# Side-chain substitutions in a minibinder against a DNA polymerase beta domain protein

The target was a DNA polymerase beta domain protein region from *Thermaerobacter*.

Target sequence: MQVRVWKIDRGAVLEQVKRWADDLLRRVAEVEAVVLFGSMARGDATAHSDVDLLIVLRQSDLPFHERGRSIPHPPVPVPVELFPYTVAEVETMLREGWGMAVPAARDGLVLAERDGAWKALISG

Starting binder sequence: PSKEEIEEFLEQILHELEKIRKTIFKYAPFFVKEAGEDLGGLLAAFFKELRKVFEQMEETVRNFIEKLRQ

A model of the two together, with the target as the first chain:
Amino acid sequence: MQVRVWKIDRGAVLEQVKRWADDLLRRVAEVEAVVLFGSMARGDATAHSDVDLLIVLRQSDLPFHERGRSIPHPPVPVPVELFPYTVAEVETMLREGWGMAVPAARDGLVLAERDGAWKALISG
Amino acid sequence: PSKEEIEEFLEQILHELEKIRKTIFKYAPFFVKEAGEDLGGLLAAFFKELRKVFEQMEETVRNFIEKLRQ
Repeated sequence: MQVRVWKIDRGAVLEQVKRWADDLLRRVAEVEAVVLFGSMARGDATAHSDVDLLIVLRQSDLPFHERGRSIPHPPVPVPVELFPYTVAEVETMLREGWGMAVPAARDGLVLAERDGAWKALISG
Repeated sequence: PSKEEIEEFLEQILHELEKIRKTIFKYAPFFVKEAGEDLGGLLAAFFKELRKVFEQMEETVRNFIEKLRQ
């Protein structure tokens, strides 16, 4: 039985994730941006919706599956999925037109960014 | 089946499509990089077309849900 059978309070979730994203930027120097995408960002969330977060990293020496282990999930009552990609990976996904960076650039909401990092990525 | 039952079924289909797309593309950058320049380029082209297919399927389902709600 899903505990989220009733309507999701999107505003409360977004506020909590925004605070979490600001804190993540302050604590982890490699994080350049946090971008919410998917149905929660578009505003058409259902009871089934996840919080999908693109975490842009300046760089990483870790294999992808290990990058998320040190990033705590935001404390929200909906499933959270993290997509921790480097700047180079995001640039490649956008240039070549595949991957999660594409919907993030199209429909995403920037929750936090360092020195306009996300804005620069989606402009180029 | 009622209109509400059909709508719920379609929302579940949409959720499953989004889940499959996320599963495929979560690790795609790793596979493109590890495949090297030639095969990586083929994989990137394949993933670009695959993204379009999933987005079209999802949009089709979303549009039909929208029509049911009207």

All structures were computer models, and the effects on binding were predicted from them rather than measured.

## The target loop around W98

The first variant, P29D, replaced a proline in binder helix 1 that lay against target Y85, M93 and W98. Predicted affinity was lower, and proline was kept. The aspartate still reached M93 and W98 but lost Y85 and sat beside target E89. A negative charge probably suited neither this acidic neighbor nor the hydrophobic patch.

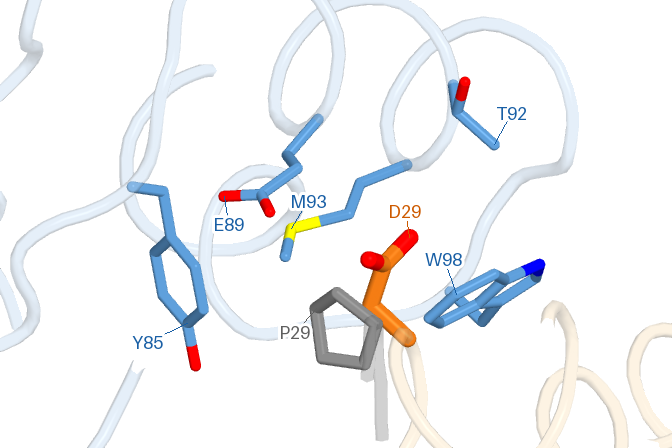
Binder P29D with target Y85, E89, T92, M93 and W98; in close-ups, the old side chain is gray, the new one orange and target residues blue. Only one of the repeated predictions is pictured each time, with dashes for its possible hydrogen bonds; the discussion ignores those that don't recur across predictions.

In helix 2, R51Q replaced an arginine that hydrogen-bonded to the target backbone at G97, touched V102 and lay near R106. Computed binding went up, making this the best design so far. The glutamine rested on target W98 and G99 and hydrogen-bonded to the G99 backbone. It likely kept a polar link to the loop while relieving repulsion from R106.

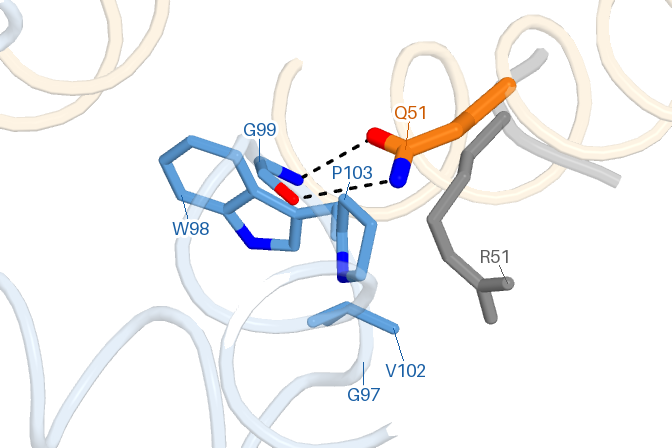
Binder R51Q with target G97, W98, G99, V102 and P103.

Q51I exchanged that glutamine, with its bond to target G99, for a branched hydrophobic residue. The variant was far inferior by the score and was discarded. Isoleucine made no consistent target contact, and its inability to form a side-chain hydrogen bond may explain the loss.

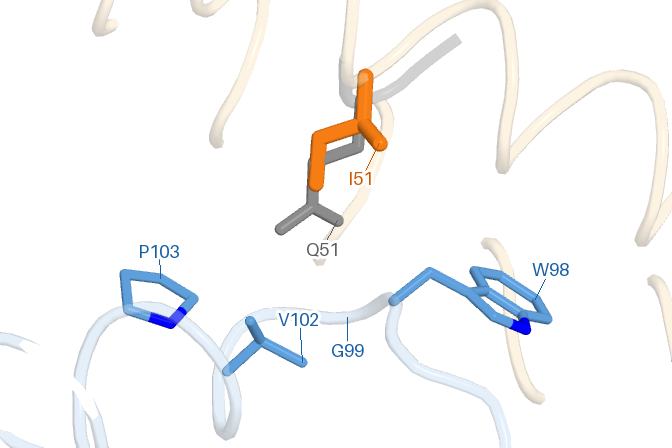
Binder Q51I with target W98, G99, V102 and P103.

One turn away, K48R changed a lysine that only grazed target E96, G97 and W98. It was predicted to be tolerated but, like every neutral substitution, was not carried forward. The arginine touched G97 and hydrogen-bonded to the E96 backbone, perhaps gaining no more than it cost to immobilize a flexible side chain.

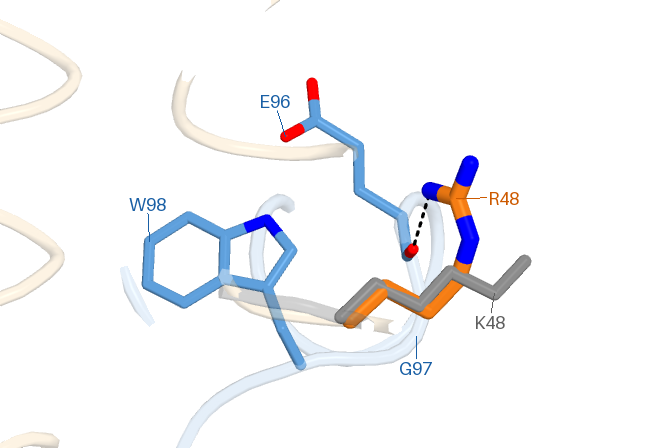
Binder K48R with target E96, G97 and W98.

## The N-terminal and middle parts of helix 1

K3E reversed the charge of a binder residue with no lasting target contact. Predicted affinity stayed about the same. The glutamate also stayed clear of the target, which probably made its charge unimportant.

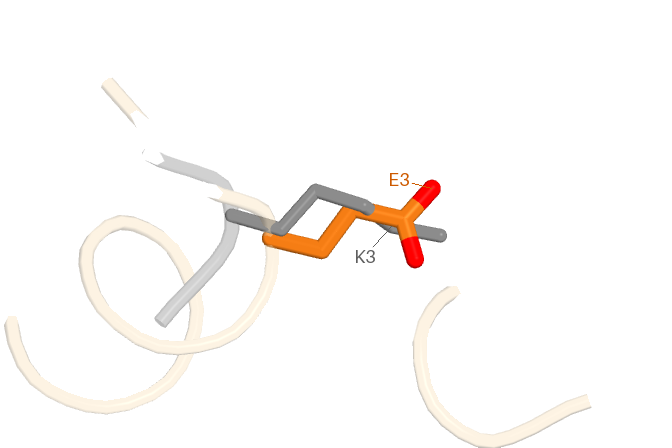
Binder K3E, with no target residue near enough to draw.

Another charge reversal, R21E, altered an arginine that brushed target M100. Computed binding hardly moved. The glutamate settled against M100 while binder K22 lost contact with it, possibly an even trade.

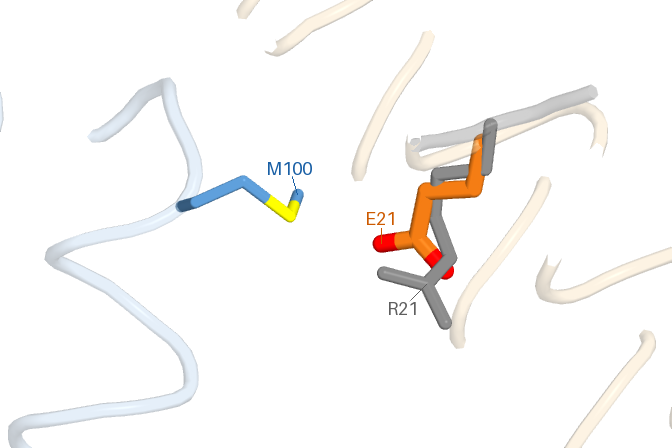
Binder R21E with target M100.

E8R replaced a glutamate that hydrogen-bonded to target H48. By the score, it was comparable to the best design so far. The arginine found no stable partner, suggesting that the original bond contributed little, as is common where water competes for polar groups.

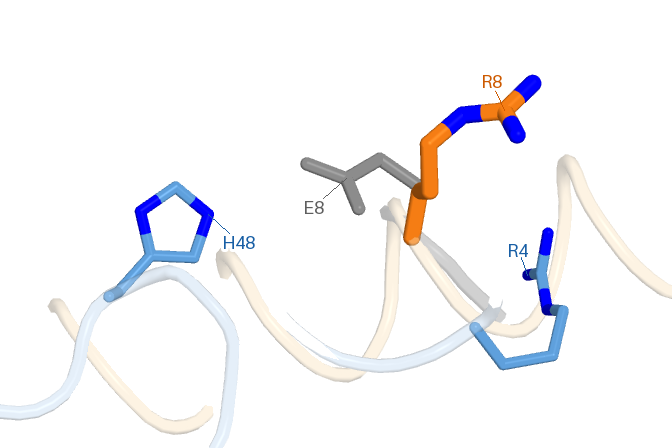
Binder E8R with target R4 and H48.

R21Q put an uncharged amide in place of the arginine at the edge of target M100. Predicted affinity was essentially unchanged. Glutamine leaned on M100 as glutamate had, so charge seemed to matter little at binder position 21.

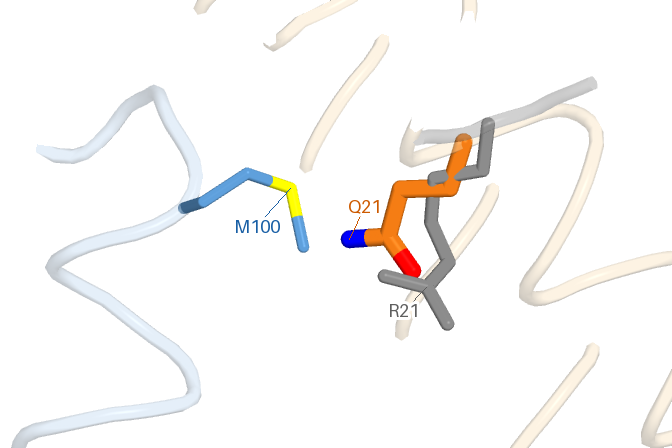
Binder R21Q with target M100.

## The center of helix 1 and the neighboring helix

F25W enlarged a residue that rested on target G99 and M100 and hydrogen-bonded through its backbone to Y85. Computed binding went down sharply, and the variant was dropped. Tryptophan kept those contacts and added target F37, F83 and P103. However, binder K22, K26 and Y27 lost their respective contacts with target M100, L82 and F64, suggesting that the larger ring disturbed the surrounding fit.

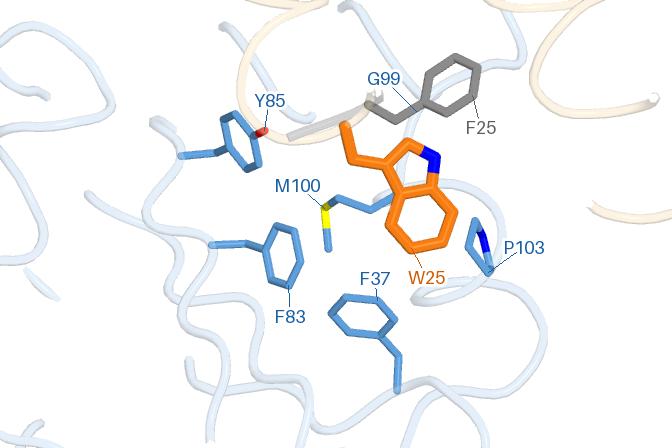
Binder F25W with target F37, F83, Y85, G99, M100 and P103.

K26V replaced a lysine that lay across target F64 and F83, formed a salt bridge with E81 and hydrogen-bonded to the L82 backbone. The substitution was predicted to be tolerated, without a gain. Valine lost both of these polar interactions but retained the aromatic contacts and a bond from its own backbone to target Y85. The nonpolar part of the lysine may therefore have mattered more than its charge.

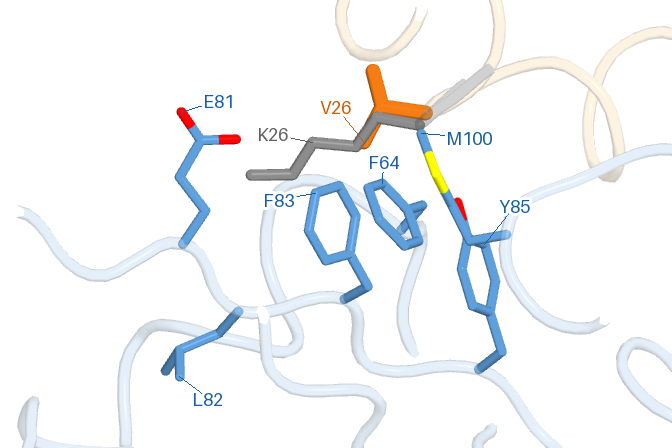
Binder K26V with target F64, E81, L82, F83, Y85 and M100.

On helix 2, T60V swapped a hydroxyl for a methyl group at a residue outside the interface. Computed binding held level. Valine did not engage the target either, which likely explained the result.

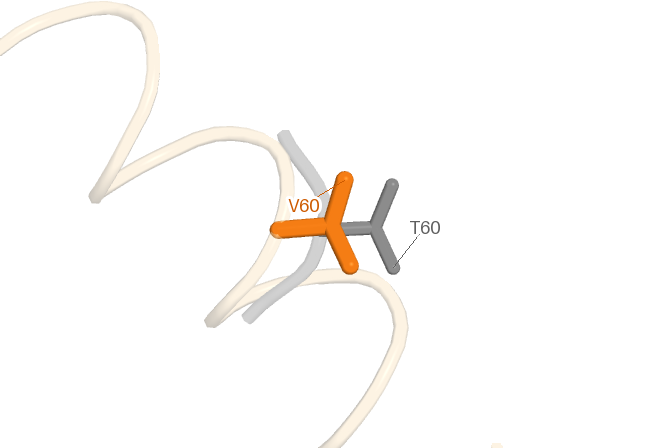
Binder T60V, with no target residue close enough to show.

F25M substituted a flexible side chain for the ring lying on target G99 and M100. Predicted affinity was higher, and F25M joined R51Q in the best design so far. Methionine contacted target W98 and M100, although its backbone no longer bonded to Y85. Binder K48 gained contact with W98, while binder F47 lost it. Together with F25W, this suggested that the site favored a slender, adaptable hydrophobic residue over a bulky ring.

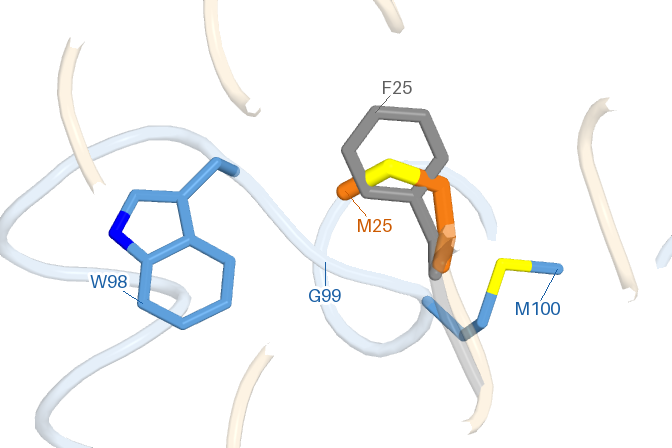
Binder F25M with target W98, G99 and M100.

## The interface edge near the binder termini

E11D shortened a helix 1 glutamate that touched target T46. The variant was neither superior nor inferior by the score. Aspartate contacted and hydrogen-bonded to target T46 and H48, but the cost of shedding water may have offset these bonds.

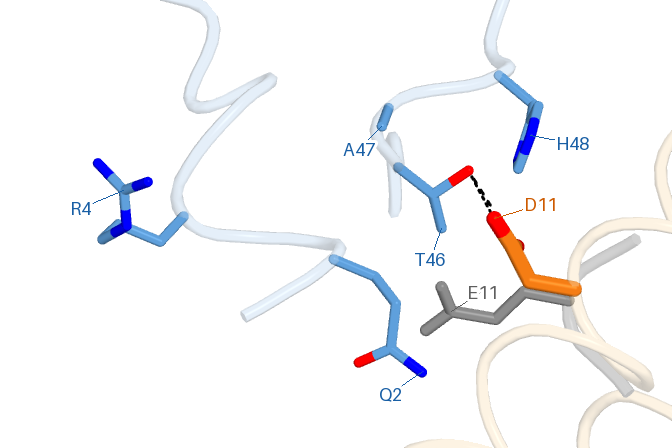
Binder E11D with target Q2, R4, T46, A47 and H48.

At the end of helix 2, R69Y replaced an arginine that had no regular partner on the target. Predicted affinity remained similar. Tyrosine found none either, so the position was probably too peripheral to matter.

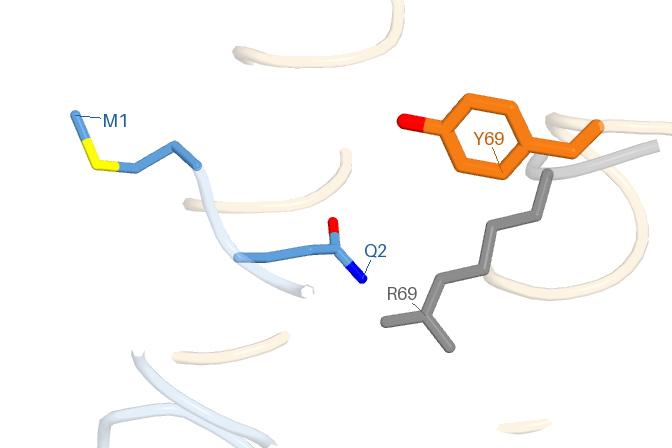
Binder R69Y with target M1 and Q2.

## Both sides of target W98

Q51F placed an aromatic ring where glutamine touched target G99 and hydrogen-bonded to its backbone. It was predicted to diminish binding greatly, so glutamine stayed. Phenylalanine spread over target W98, G99, V102 and P103, while binder A44 and K48 lost contact with W98 and G97, respectively. As with isoleucine, the hydrogen bond was gone, and broader nonpolar contact apparently could not replace it.

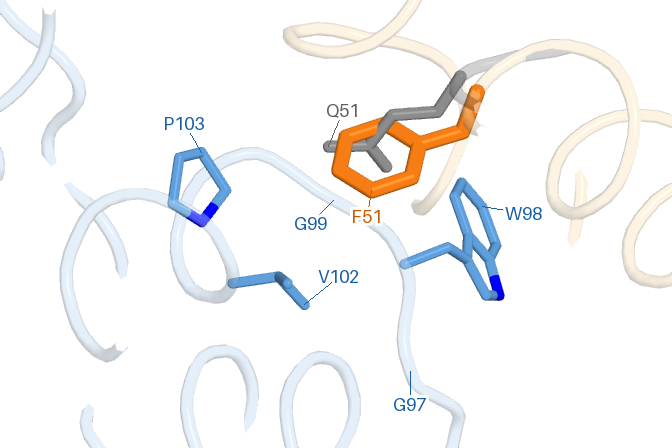
Binder Q51F with target G97, W98, G99, V102 and P103.

P29I changed the helix 1 proline, which at this stage touched target M93 and W98. The substitution was predicted to boost binding and was added to R51Q+F25M. Isoleucine kept both contacts and extended to target Y85, E89 and T92. It probably filled the patch more fully than proline, without the repulsion inferred for aspartate. Binder F30 also met target F64, Y85 and E89, but it had done so in Q51I and Q51F, so those contacts alone did not ensure a gain.

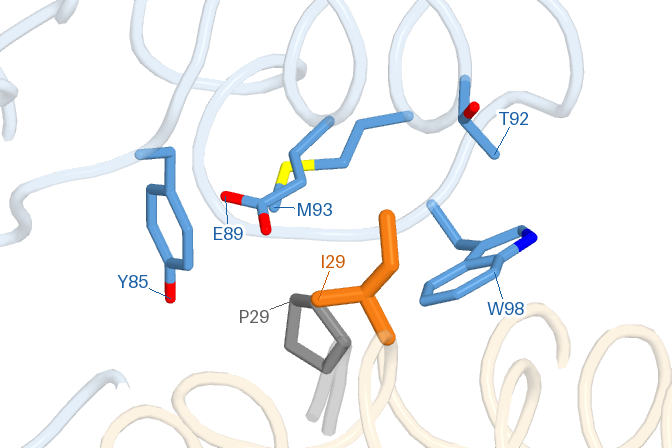
Binder P29I with target Y85, E89, T92, M93 and W98.

At the adjacent position, A28L enlarged an alanine that sat against target W98. Computed binding went down, and alanine was retained. Leucine still touched only W98. The contacts did not explain the loss, although space beside the ring may have been limited.

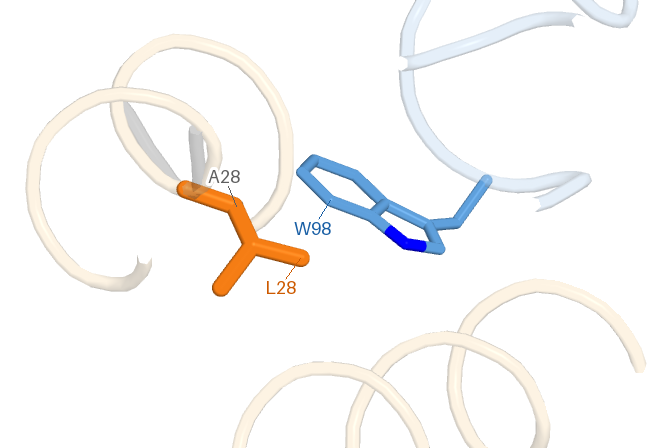
Binder A28L with target W98.

A44S added a hydroxyl to a helix 2 alanine that also bordered target W98. Predicted affinity was close to that of the best design so far. Serine preserved the contact and hydrogen-bonded to target E96 and W98, while binder K48 lost its bond to the E96 backbone. These changes may have balanced out.

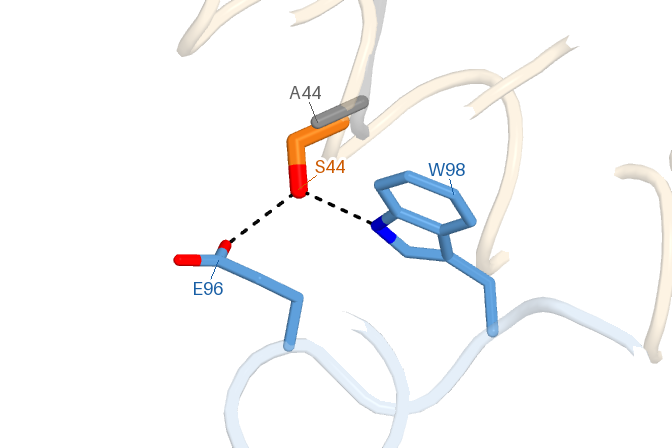
Binder A44S with target E96 and W98.

## The rim near target R42

E18S removed a negative charge from a helix 1 residue that by then made only marginal contact with target R42. Computed binding showed little change. Serine had no persistent target contact, suggesting that the E18 salt bridge to R42 seen in the starting design was dispensable at this stage.

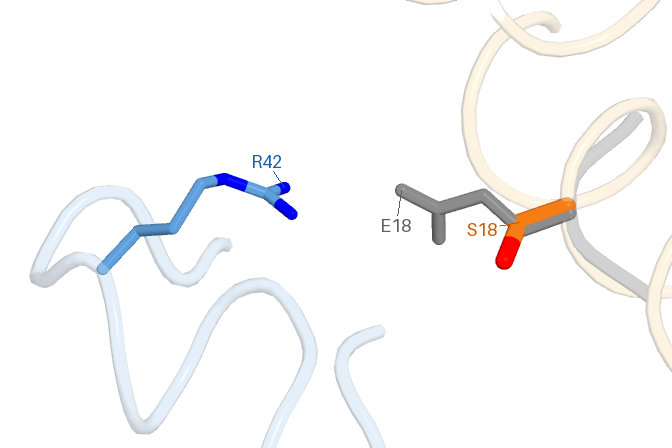
Binder E18S with target R42.

## The interface as a whole

The best design overall was F25M+P29I+R51Q. Its predicted affinity was far higher than that of the starting binder, and its interface was modelled with confidence.

Final binder sequence: PSKEEIEEFLEQILHELEKIRKTIMKYAIFFVKEAGEDLGGLLAAFFKELQKVFEQMEETVRNFIEKLRQ

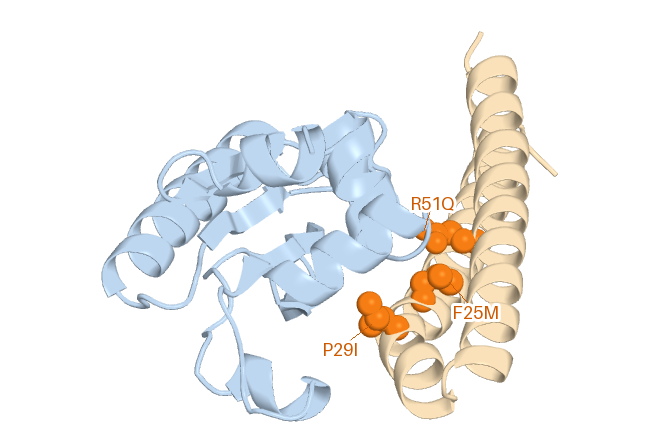
The whole final complex, with the target in pale blue, the binder in pale orange and the side chains of F25M+P29I+R51Q as orange spheres.

The modelled interface centered on target W98, which was surrounded by binder M25, A28, I29, V32, A44 and K48. Binder K26, Y27 and F30 covered the aromatic surface formed by target F64, F83 and Y85. Salt bridges joined binder K22 to target D50, D52 and E81, and binder K33, E55 and R62 to target E89, R106 and D44, respectively. These salt bridges were never tested by substitution.

The predictions favored a flexible hydrophobic side chain at binder position 25 (methionine), a small one at 28 (alanine) and a branched hydrophobic one at 29 (isoleucine). At 51, they favored an uncharged hydrogen-bonding residue that could reach the target loop backbone (glutamine). Position 26 accepted lysine or valine, and position 44 accepted alanine or serine, while extra hydrogen bonds and charge changes at the periphery offered no clear advantage. The predictions argued against added bulk at 25 or 28 and a negative charge at 29, and strongly against a nonpolar residue at 51.